Student: The starting design is a 66-residue minibinder against a Cache domain-containing protein from Pseudomonadota. How does it sit on its target?

Target: MKYLIQTTALCLFFAGSAFANEFESELKDLASGKIAEIAASEEVVSAVIAQNGDTASYDQSKIDELDAKWREEADAVDQPMIDEVLEKPLSVYLADTQDASDGLFTEIFVMDAKGLNVGQSDVTSDFWQGDEAKWQETYSVGKGAVHVSELEEDDSTQTLQSQVSVPVFDPASGDVIGAITFGVNVENL

Starting binder: MSEEIRKELKKILEELQELKFELHDLKEEVEANPEEENAEEIVAAIDKAKLEIRRAMQKIFYLLKQ

Folding the sequences together gives this model.
Amino acid sequence: MKYLIQTTALCLFFAGSAFANEFESELKDLASGKIAEIAASEEVVSAVIAQNGDTASYDQSKIDELDAKWREEADAVDQPMIDEVLEKPLSVYLADTQDASDGLFTEIFVMDAKGLNVGQSDVTSDFWQGDEAKWQETYSVGKGAVHVSELEEDDSTQTLQSQVSVPVFDPASGDVIGAITFGVNVENL
Amino acid sequence: MSEEIRKELKKILEELQELKFELHDLKEEVEANPEEENAEEIVAAIDKAKLEIRRAMQKIFYLLKQ
């Protein structure tokens, strides 16, 4: 009997596992603390609810049109769609939150139930995030969800960063209504 | 663009970011002082100033991506 047990079965090595972000534990602690507090703020929740009312009827064709317009503006001098979002009260709140973080948060942006930008501290490259893990692994999962990206170096600021995303809940219903993403300078953890 | 200009644009980004921090600290000081006359007007002006700094920084980020 003892020889059958050693099989080898063993020993199966799991190849292809992605290497974890070495700051993942600290980033998850941040997600359950300060990030969760901001995600639950009235400023975030009320803005997501309002935009969900406006975007509820959007189909993918409409989303693609807006996303293409946004991407064109992100590389242009004149940015009227982007400027409109930057001027929203939510975006002022997110910018204040970033400025108060003493360099910990490198960006903050909020997504609605369609994965569309609701407000931002800094200009995002895309208006629609619904095809990305930061939205899919939070909004679609709900309670307890956290997405932590791989570490990346940002050449413009020469900082080592990771994105941390969590769902946004409506406190009245308990439903997931959107998601929020923070860029984190891991050197300031 | 030349490496010298790129270096100067990164330095300007750092300076703009420090100005945003200073404006944010001033905003909090105004909000915390119940005796400050015209606090709402001062806060609104600071918010507008911080927004214009963020817009300037986005233009510099755009240049640095080239």

Tutor: The structures here are computed, and each verdict on binding comes from assessing those models, not from measurement. Two binder helices lie against an acidic surface. Below, residues numbered up to 66 are the binder's, and higher numbers are the target's.

On the first helix, Lys20 and Lys27 form salt bridges with Asp99 and Asp96 respectively, and Phe21 and His24 rest on the same patch. On the second, Lys50 pairs with both aspartates, Arg55 pairs with Asp83 and Glu87, Leu51 touches Leu86, and Arg54 lies against Ala95. Residues 58 to 64 reach the target's loops.

Student: What happens with phenylalanine 21 to tyrosine and arginine 54 to isoleucine?

Tutor: The variant is predicted to bind much worse. It has no reliable docked position, so its contacts are unknown. Isoleucine removes a long, positive side chain beside Ala95, and tyrosine adds a hydroxyl near Asp99. Either could be responsible.

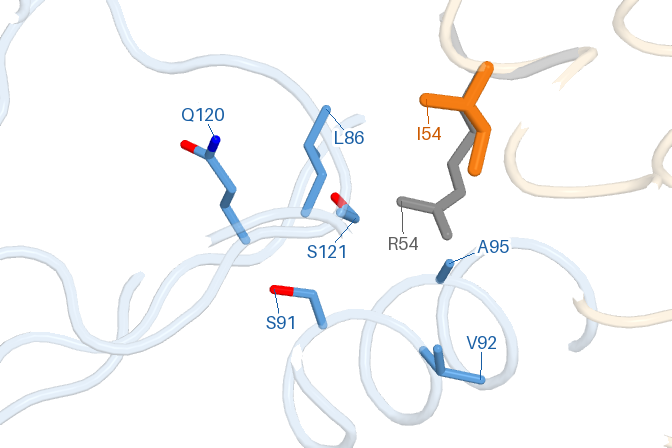
Arginine 54 to isoleucine near target Leu86, Ala95 and Gln120, overlaid on the parent's pose, with the old side chain gray, the new orange and the target blue. Dashes in these pictures mark polar contacts in a single prediction; the discussion ignores those that don't recur across predictions.

Student: And lysine 10 to phenylalanine, phenylalanine 21 to aspartate and arginine 55 to alanine?

Tutor: Predicted binding is far weaker, again without a dependable pose. Lys10 only grazes the target, but alanine cannot keep Arg55's salt bridges, and Asp21 would bring a negative charge up to Asp99.

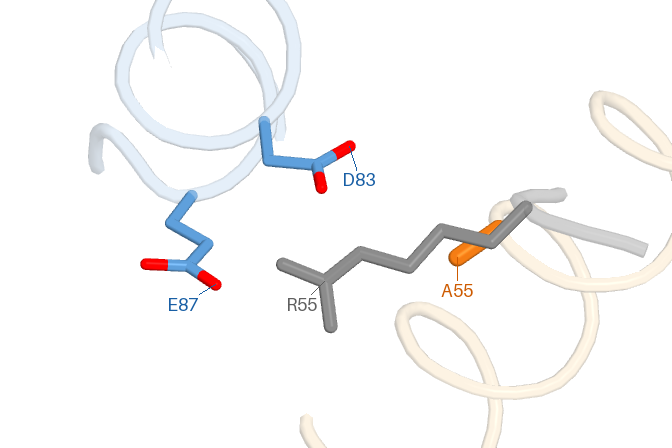
Arginine 55 to alanine, with target Asp83 and Glu87.

Student: How about lysine 20 to glutamine, phenylalanine 21 to glycine, and leucines 51 and 64 to methionine?

Tutor: Predicted affinity is much lower, and the binder's placement is uncertain. Glutamine gives up the charge that pairs with Asp99, and glycine tends to destabilize helices. The methionines, replacing contacts with Leu86 and Ser156, cannot be judged separately.

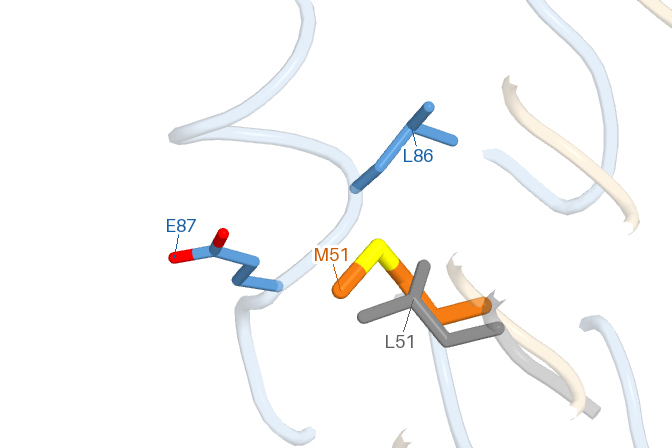
Leucine 51 to methionine, with target Leu86 and Glu87.

Student: What about lysine 10 to asparagine, leucine 13 to methionine and leucine 51 to isoleucine?

Tutor: This is predicted to bind worse. Ile51 touches Val92 instead of Leu86, while positions 10 and 13 lose some already faint loop contacts. Phe61 leaves Ser156 and Thr157, and Tyr62 moves from Asp75 to Ala74 and Val123, suggesting that the second helix sits differently.

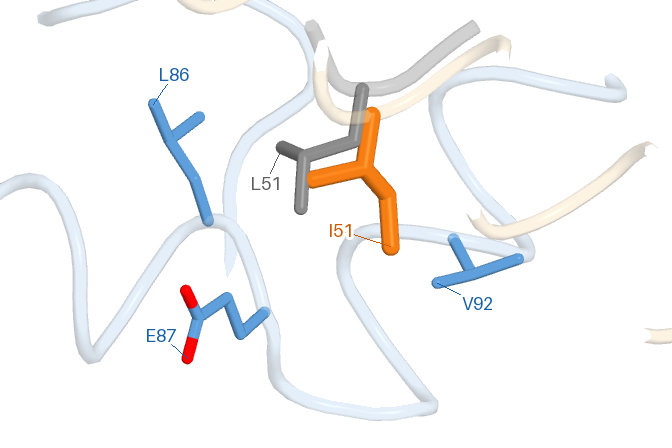
Leucine 51 to isoleucine, with target Leu86, Glu87 and Val92.

Student: Suppose we change leucine 13 to valine, lysine 27 to glutamine, arginine 54 to lysine and tyrosine 62 to threonine.

Tutor: The variant is predicted to bind far more weakly, with no trustworthy pose. Gln27 cannot form the salt bridge to Asp96, and threonine may be too short to reach Asp75. Lys54 keeps its charge, but whether it can replace arginine stays open.

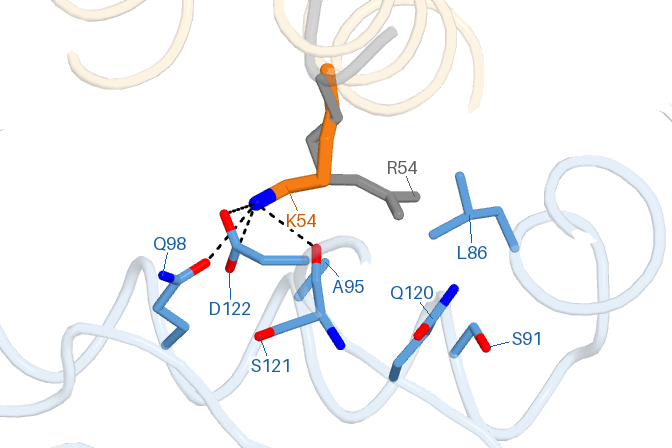
Arginine 54 to lysine, with target Ala95, Gln120 and Asp122.

Student: And leucine 13 to isoleucine, with lysine 27 and arginine 55 both to leucine?

Tutor: Predicted binding is weaker. Ile13 and Leu27 make no lasting contact, and Leu55 rests on Leu86, which Leu51 leaves. The original salt bridges from 27 and 55 are gone. Lys59 picks up Asp83 and Arg54 bonds to the Gln120 backbone, apparently without making up the loss.

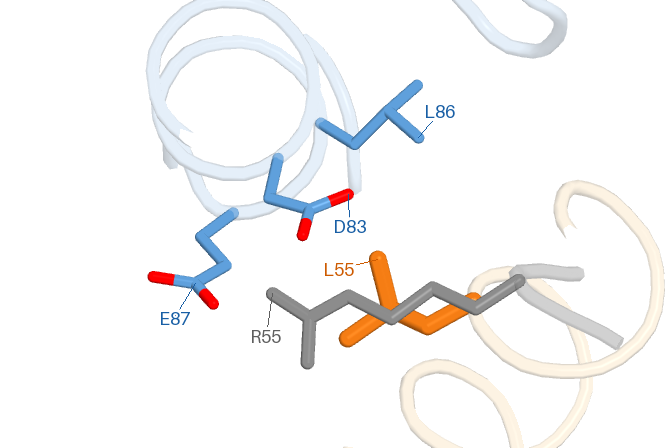
Arginine 55 to leucine, with target Asp83, Leu86 and Glu87.

Student: What of phenylalanine 21 to leucine, histidine 24 to phenylalanine and phenylalanine 61 to glutamine?

Tutor: It is predicted to bind better, and becomes the parent sequence. Leu21 still touches Asp99, and Phe24 covers Asp96, Asp99 and Ala100 as histidine did, perhaps fitting the helix surface more snugly. Gln61 leaves Ser156 and Thr157 and just brushes Asp122. Elsewhere, Leu51 reaches Glu87, Arg54 hydrogen-bonds to the Gln120 backbone, and Gln58 to Gln79. No single substitution can claim the gain.

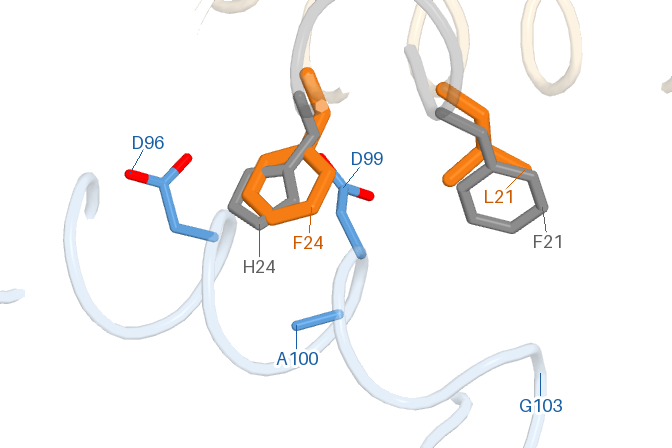
Histidine 24 to phenylalanine and phenylalanine 21 to leucine, with target Asp96, Asp99 and Ala100.

Student: From there, what about lysine 27 to tyrosine, arginine 55 to alanine, lysine 59 to glutamine and tyrosine 62 to histidine?

Tutor: Predicted affinity is far lower, and no convincing pose emerges. Three positive charges go at once, from residues that held Asp96, Asp83, Glu87 and the Val77 backbone, probably a heavy cost on an acidic surface. Histidine also offers Ala74 and Asp75 a smaller ring.

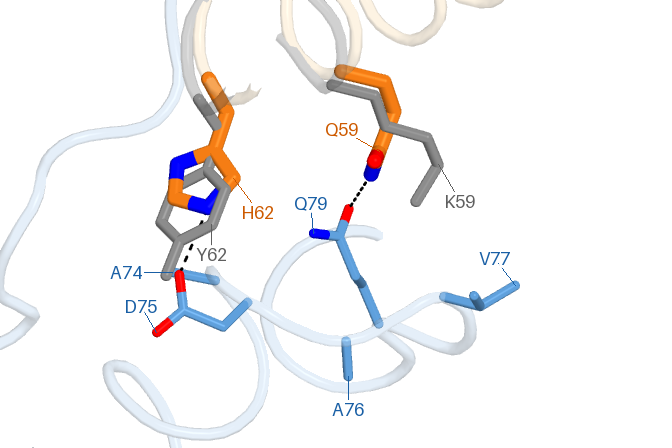
Tyrosine 62 to histidine and lysine 59 to glutamine, with target Ala74, Asp75 and Val77.

Student: And leucine 51 to phenylalanine with arginine 55 to lysine?

Tutor: This pair is predicted to bind more tightly, and both are carried forward. Phe51 keeps Leu86 and Glu87 and extends to Asp83. Lys55 gives up Glu87 but retains the Asp83 salt bridge, hydrogen-bonds to Gln79 and touches Leu86. Lys10 also gains a salt bridge with Asp155. The broad ring and slimmer cation may share this space well.

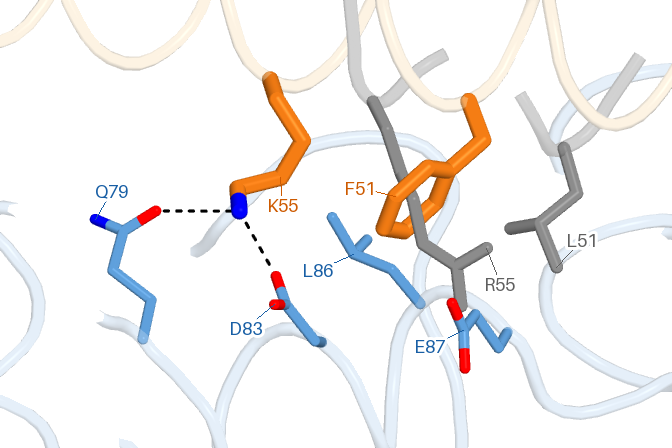
Arginine 55 to lysine and leucine 51 to phenylalanine, with target Gln79, Asp83, Leu86 and Glu87.

Student: How do glutamine 17 to asparagine, phenylalanine 24 to glutamate, and phenylalanine 51 and lysine 55 both to tyrosine fare?

Tutor: Together they are predicted to bind much worse, without a credible pose. Gln17 scarcely reaches Asp99, so likelier causes are Glu24 facing two aspartates, the lost charge at 55, or two tyrosines crowding the area around Asp83.

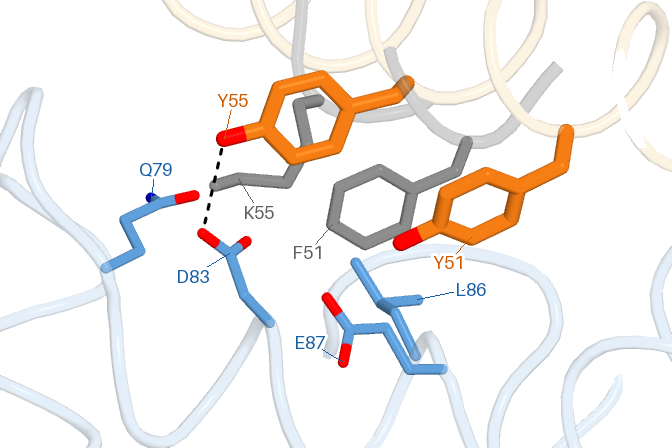
Lysine 55 and phenylalanine 51 to tyrosine, with target Gln79, Asp83, Leu86 and Glu87.

Student: What about leucine 19 to isoleucine and alanine 45 to lysine?

Tutor: Predicted binding is essentially unchanged, so the parent sequence stays. Neither position keeps contact with the target, before or after, and the added positive charge finds no partner there.

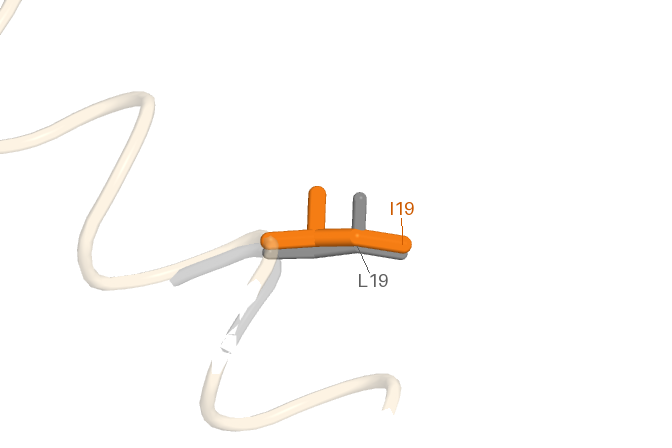
Leucine 19 to isoleucine, with no target residue near enough to show.

Student: And leucine 19 to isoleucine with glutamate 52 to lysine, isoleucine 53 to valine and glutamine 58 to glutamate?

Tutor: Predicted affinity is higher, and all four enter the parent sequence. Only 58 touches the target: glutamate keeps the Gln79 hydrogen bond and Val123 contact, but loses a bond to the Ala74 backbone. Lys27 now also leans on Asp96, and Arg54 bonds to the Leu86 backbone. The substituted residues' own contacts don't explain the gain, which may come from a small shift in how the helices sit.

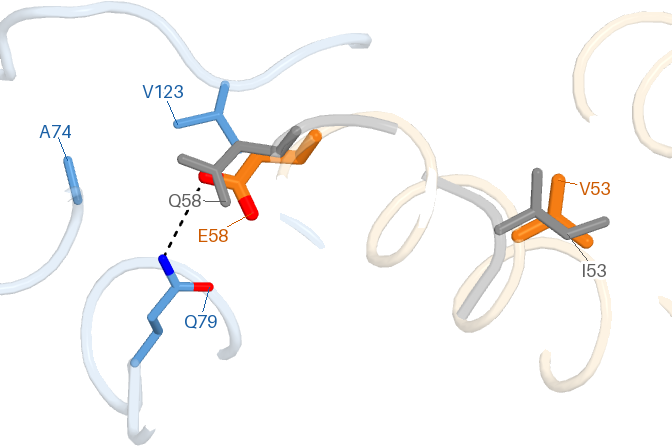
Glutamine 58 to glutamate and isoleucine 53 to valine, with target Ala74, Gln79 and Val123.

Student: What follows from leucine 13 to isoleucine, phenylalanine 24 to leucine and glutamate 58 to aspartate?

Tutor: Predicted binding is much weaker. Ile13 loses Ser156, and Asp58, one carbon shorter, reaches neither Gln79 nor Val123. Leu24 touches the same three residues as the ring did. Lys20's hydrogen bond to Gln98 and Arg54's to Leu86 also disappear, so side-chain reach and shape seem to matter even when charge is preserved.

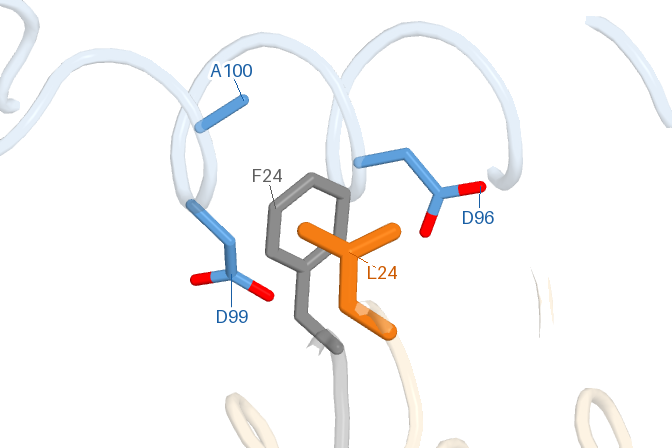
Phenylalanine 24 to leucine, with target Asp96, Asp99 and Ala100.

Student: And lysine 20 to serine, leucine 21 to phenylalanine, lysine 55 to tyrosine and glutamate 58 to lysine?

Tutor: The variant is predicted to bind far worse. Ser20 and Tyr55 offer only hydrogen bonds to Asp99 and Asp83 in place of salt bridges, while Phe21 stays against Asp99. Lys58 takes over the pairing with Asp83, and Arg54 pairs with Asp99 and Asp122 but leaves the Leu86 backbone. Phe51 loses Asp83. New salt bridges apparently don't compensate for the disturbed arrangement.

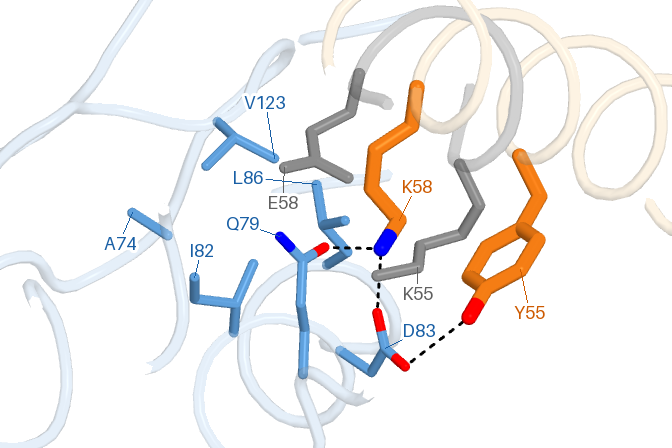
Glutamate 58 to lysine and lysine 55 to tyrosine, with target Gln79, Asp83, Leu86 and Val123.

Student: What about leucine 13 to proline, phenylalanine 24 to tyrosine, lysine 50 to threonine and arginine 54 to tyrosine?

Tutor: Predicted affinity is much lower, with the pose unresolved. Proline could disrupt the first helix, and threonine cannot bridge Asp96 and Asp99. Tyrosine is unlikely to reproduce Arg54's hydrogen bonds to the backbone of Leu86, Gln120 and Ser121.

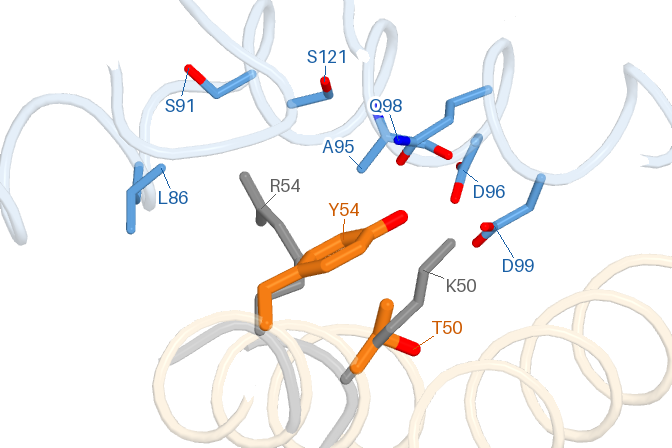
Arginine 54 to tyrosine and lysine 50 to threonine, overlaid on the parent's pose near target Ala95, Asp96 and Asp99.

Student: And leucine 13 to tryptophan, arginine 54 to methionine, lysine 55 to arginine and glutamate 58 to threonine?

Tutor: This is predicted to bind much more weakly, and finds no reliable placement. Methionine has length but cannot donate Arg54's hydrogen bonds. Threonine may fall short of Gln79, and tryptophan may crowd Ser156.

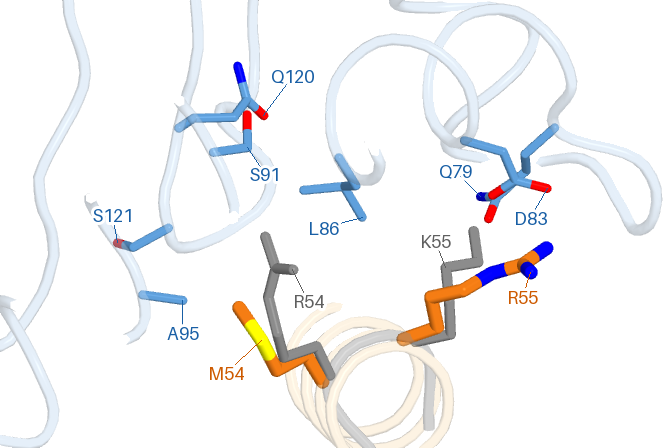
Arginine 54 to methionine and lysine 55 to arginine, overlaid on the parent's pose near target Asp83, Leu86 and Gln120.

Student: How about phenylalanine 24 to histidine and lysine 55 to arginine?

Tutor: Predicted binding is far weaker, although both are starting residues. His24 touches the same target residues, and Arg55 keeps Gln79 and the Asp83 salt bridge. However, Phe51 loses Asp83, Lys20 loses Gln98, Arg54 loses Gln120, and Glu58 nears the like-charged Asp122 while bonding to the Val123 backbone. This supports the Phe24 and Lys55 pair without separating their effects.

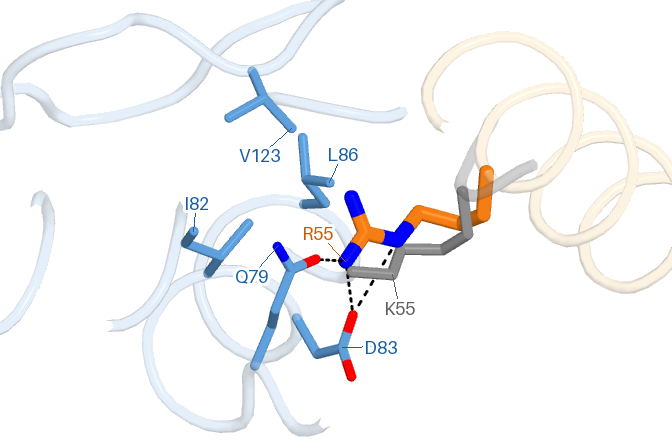
Lysine 55 to arginine, with target Gln79, Asp83 and Leu86.

Student: Which design is best overall?

Tutor: The parent sequence with Ile19, Leu21, Phe24, Phe51, Lys52, Val53, Lys55, Glu58 and Gln61. It is predicted to bind far better than the start, with a confidently modelled interface.

Final binder: MSEEIRKELKKILEELQEIKLELFDLKEEVEANPEEENAEEIVAAIDKAKFKVRKAMEKIQYLLKQ

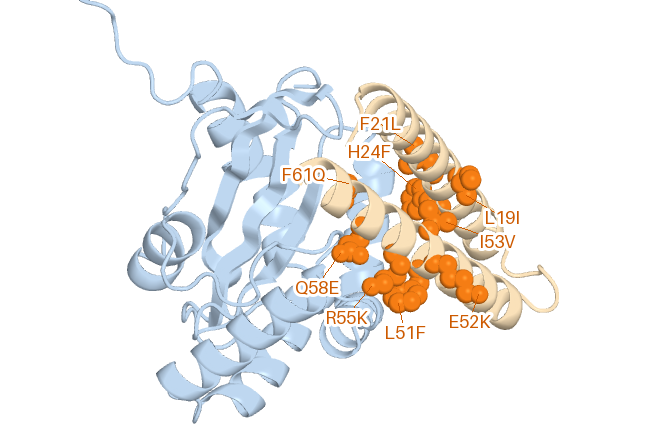
The final complex, with the target pale blue, the binder pale orange and side chains that differ from the start as orange spheres.

Student: So what does this target want?

Tutor: The predictions favor positive side chains placed to meet its aspartates: lysines at 20, 27 and 50 around Asp96 and Asp99, at 55 for Asp83, and at 10 for Asp155. They favor arginine at 54 for backbone hydrogen bonds, phenylalanines at 24 and 51 lying across the target's helices, and leucines at 13 and 21. Position 58 appears to need a polar side chain long enough to reach Gln79 and Val123, while Tyr62 covers Ala74 and Asp75.

They disfavor removing those positive charges, putting acids at 21 or 24, shortening 58, and introducing glycine or proline into the helices. Since every variant combines substitutions, each preference is an inference.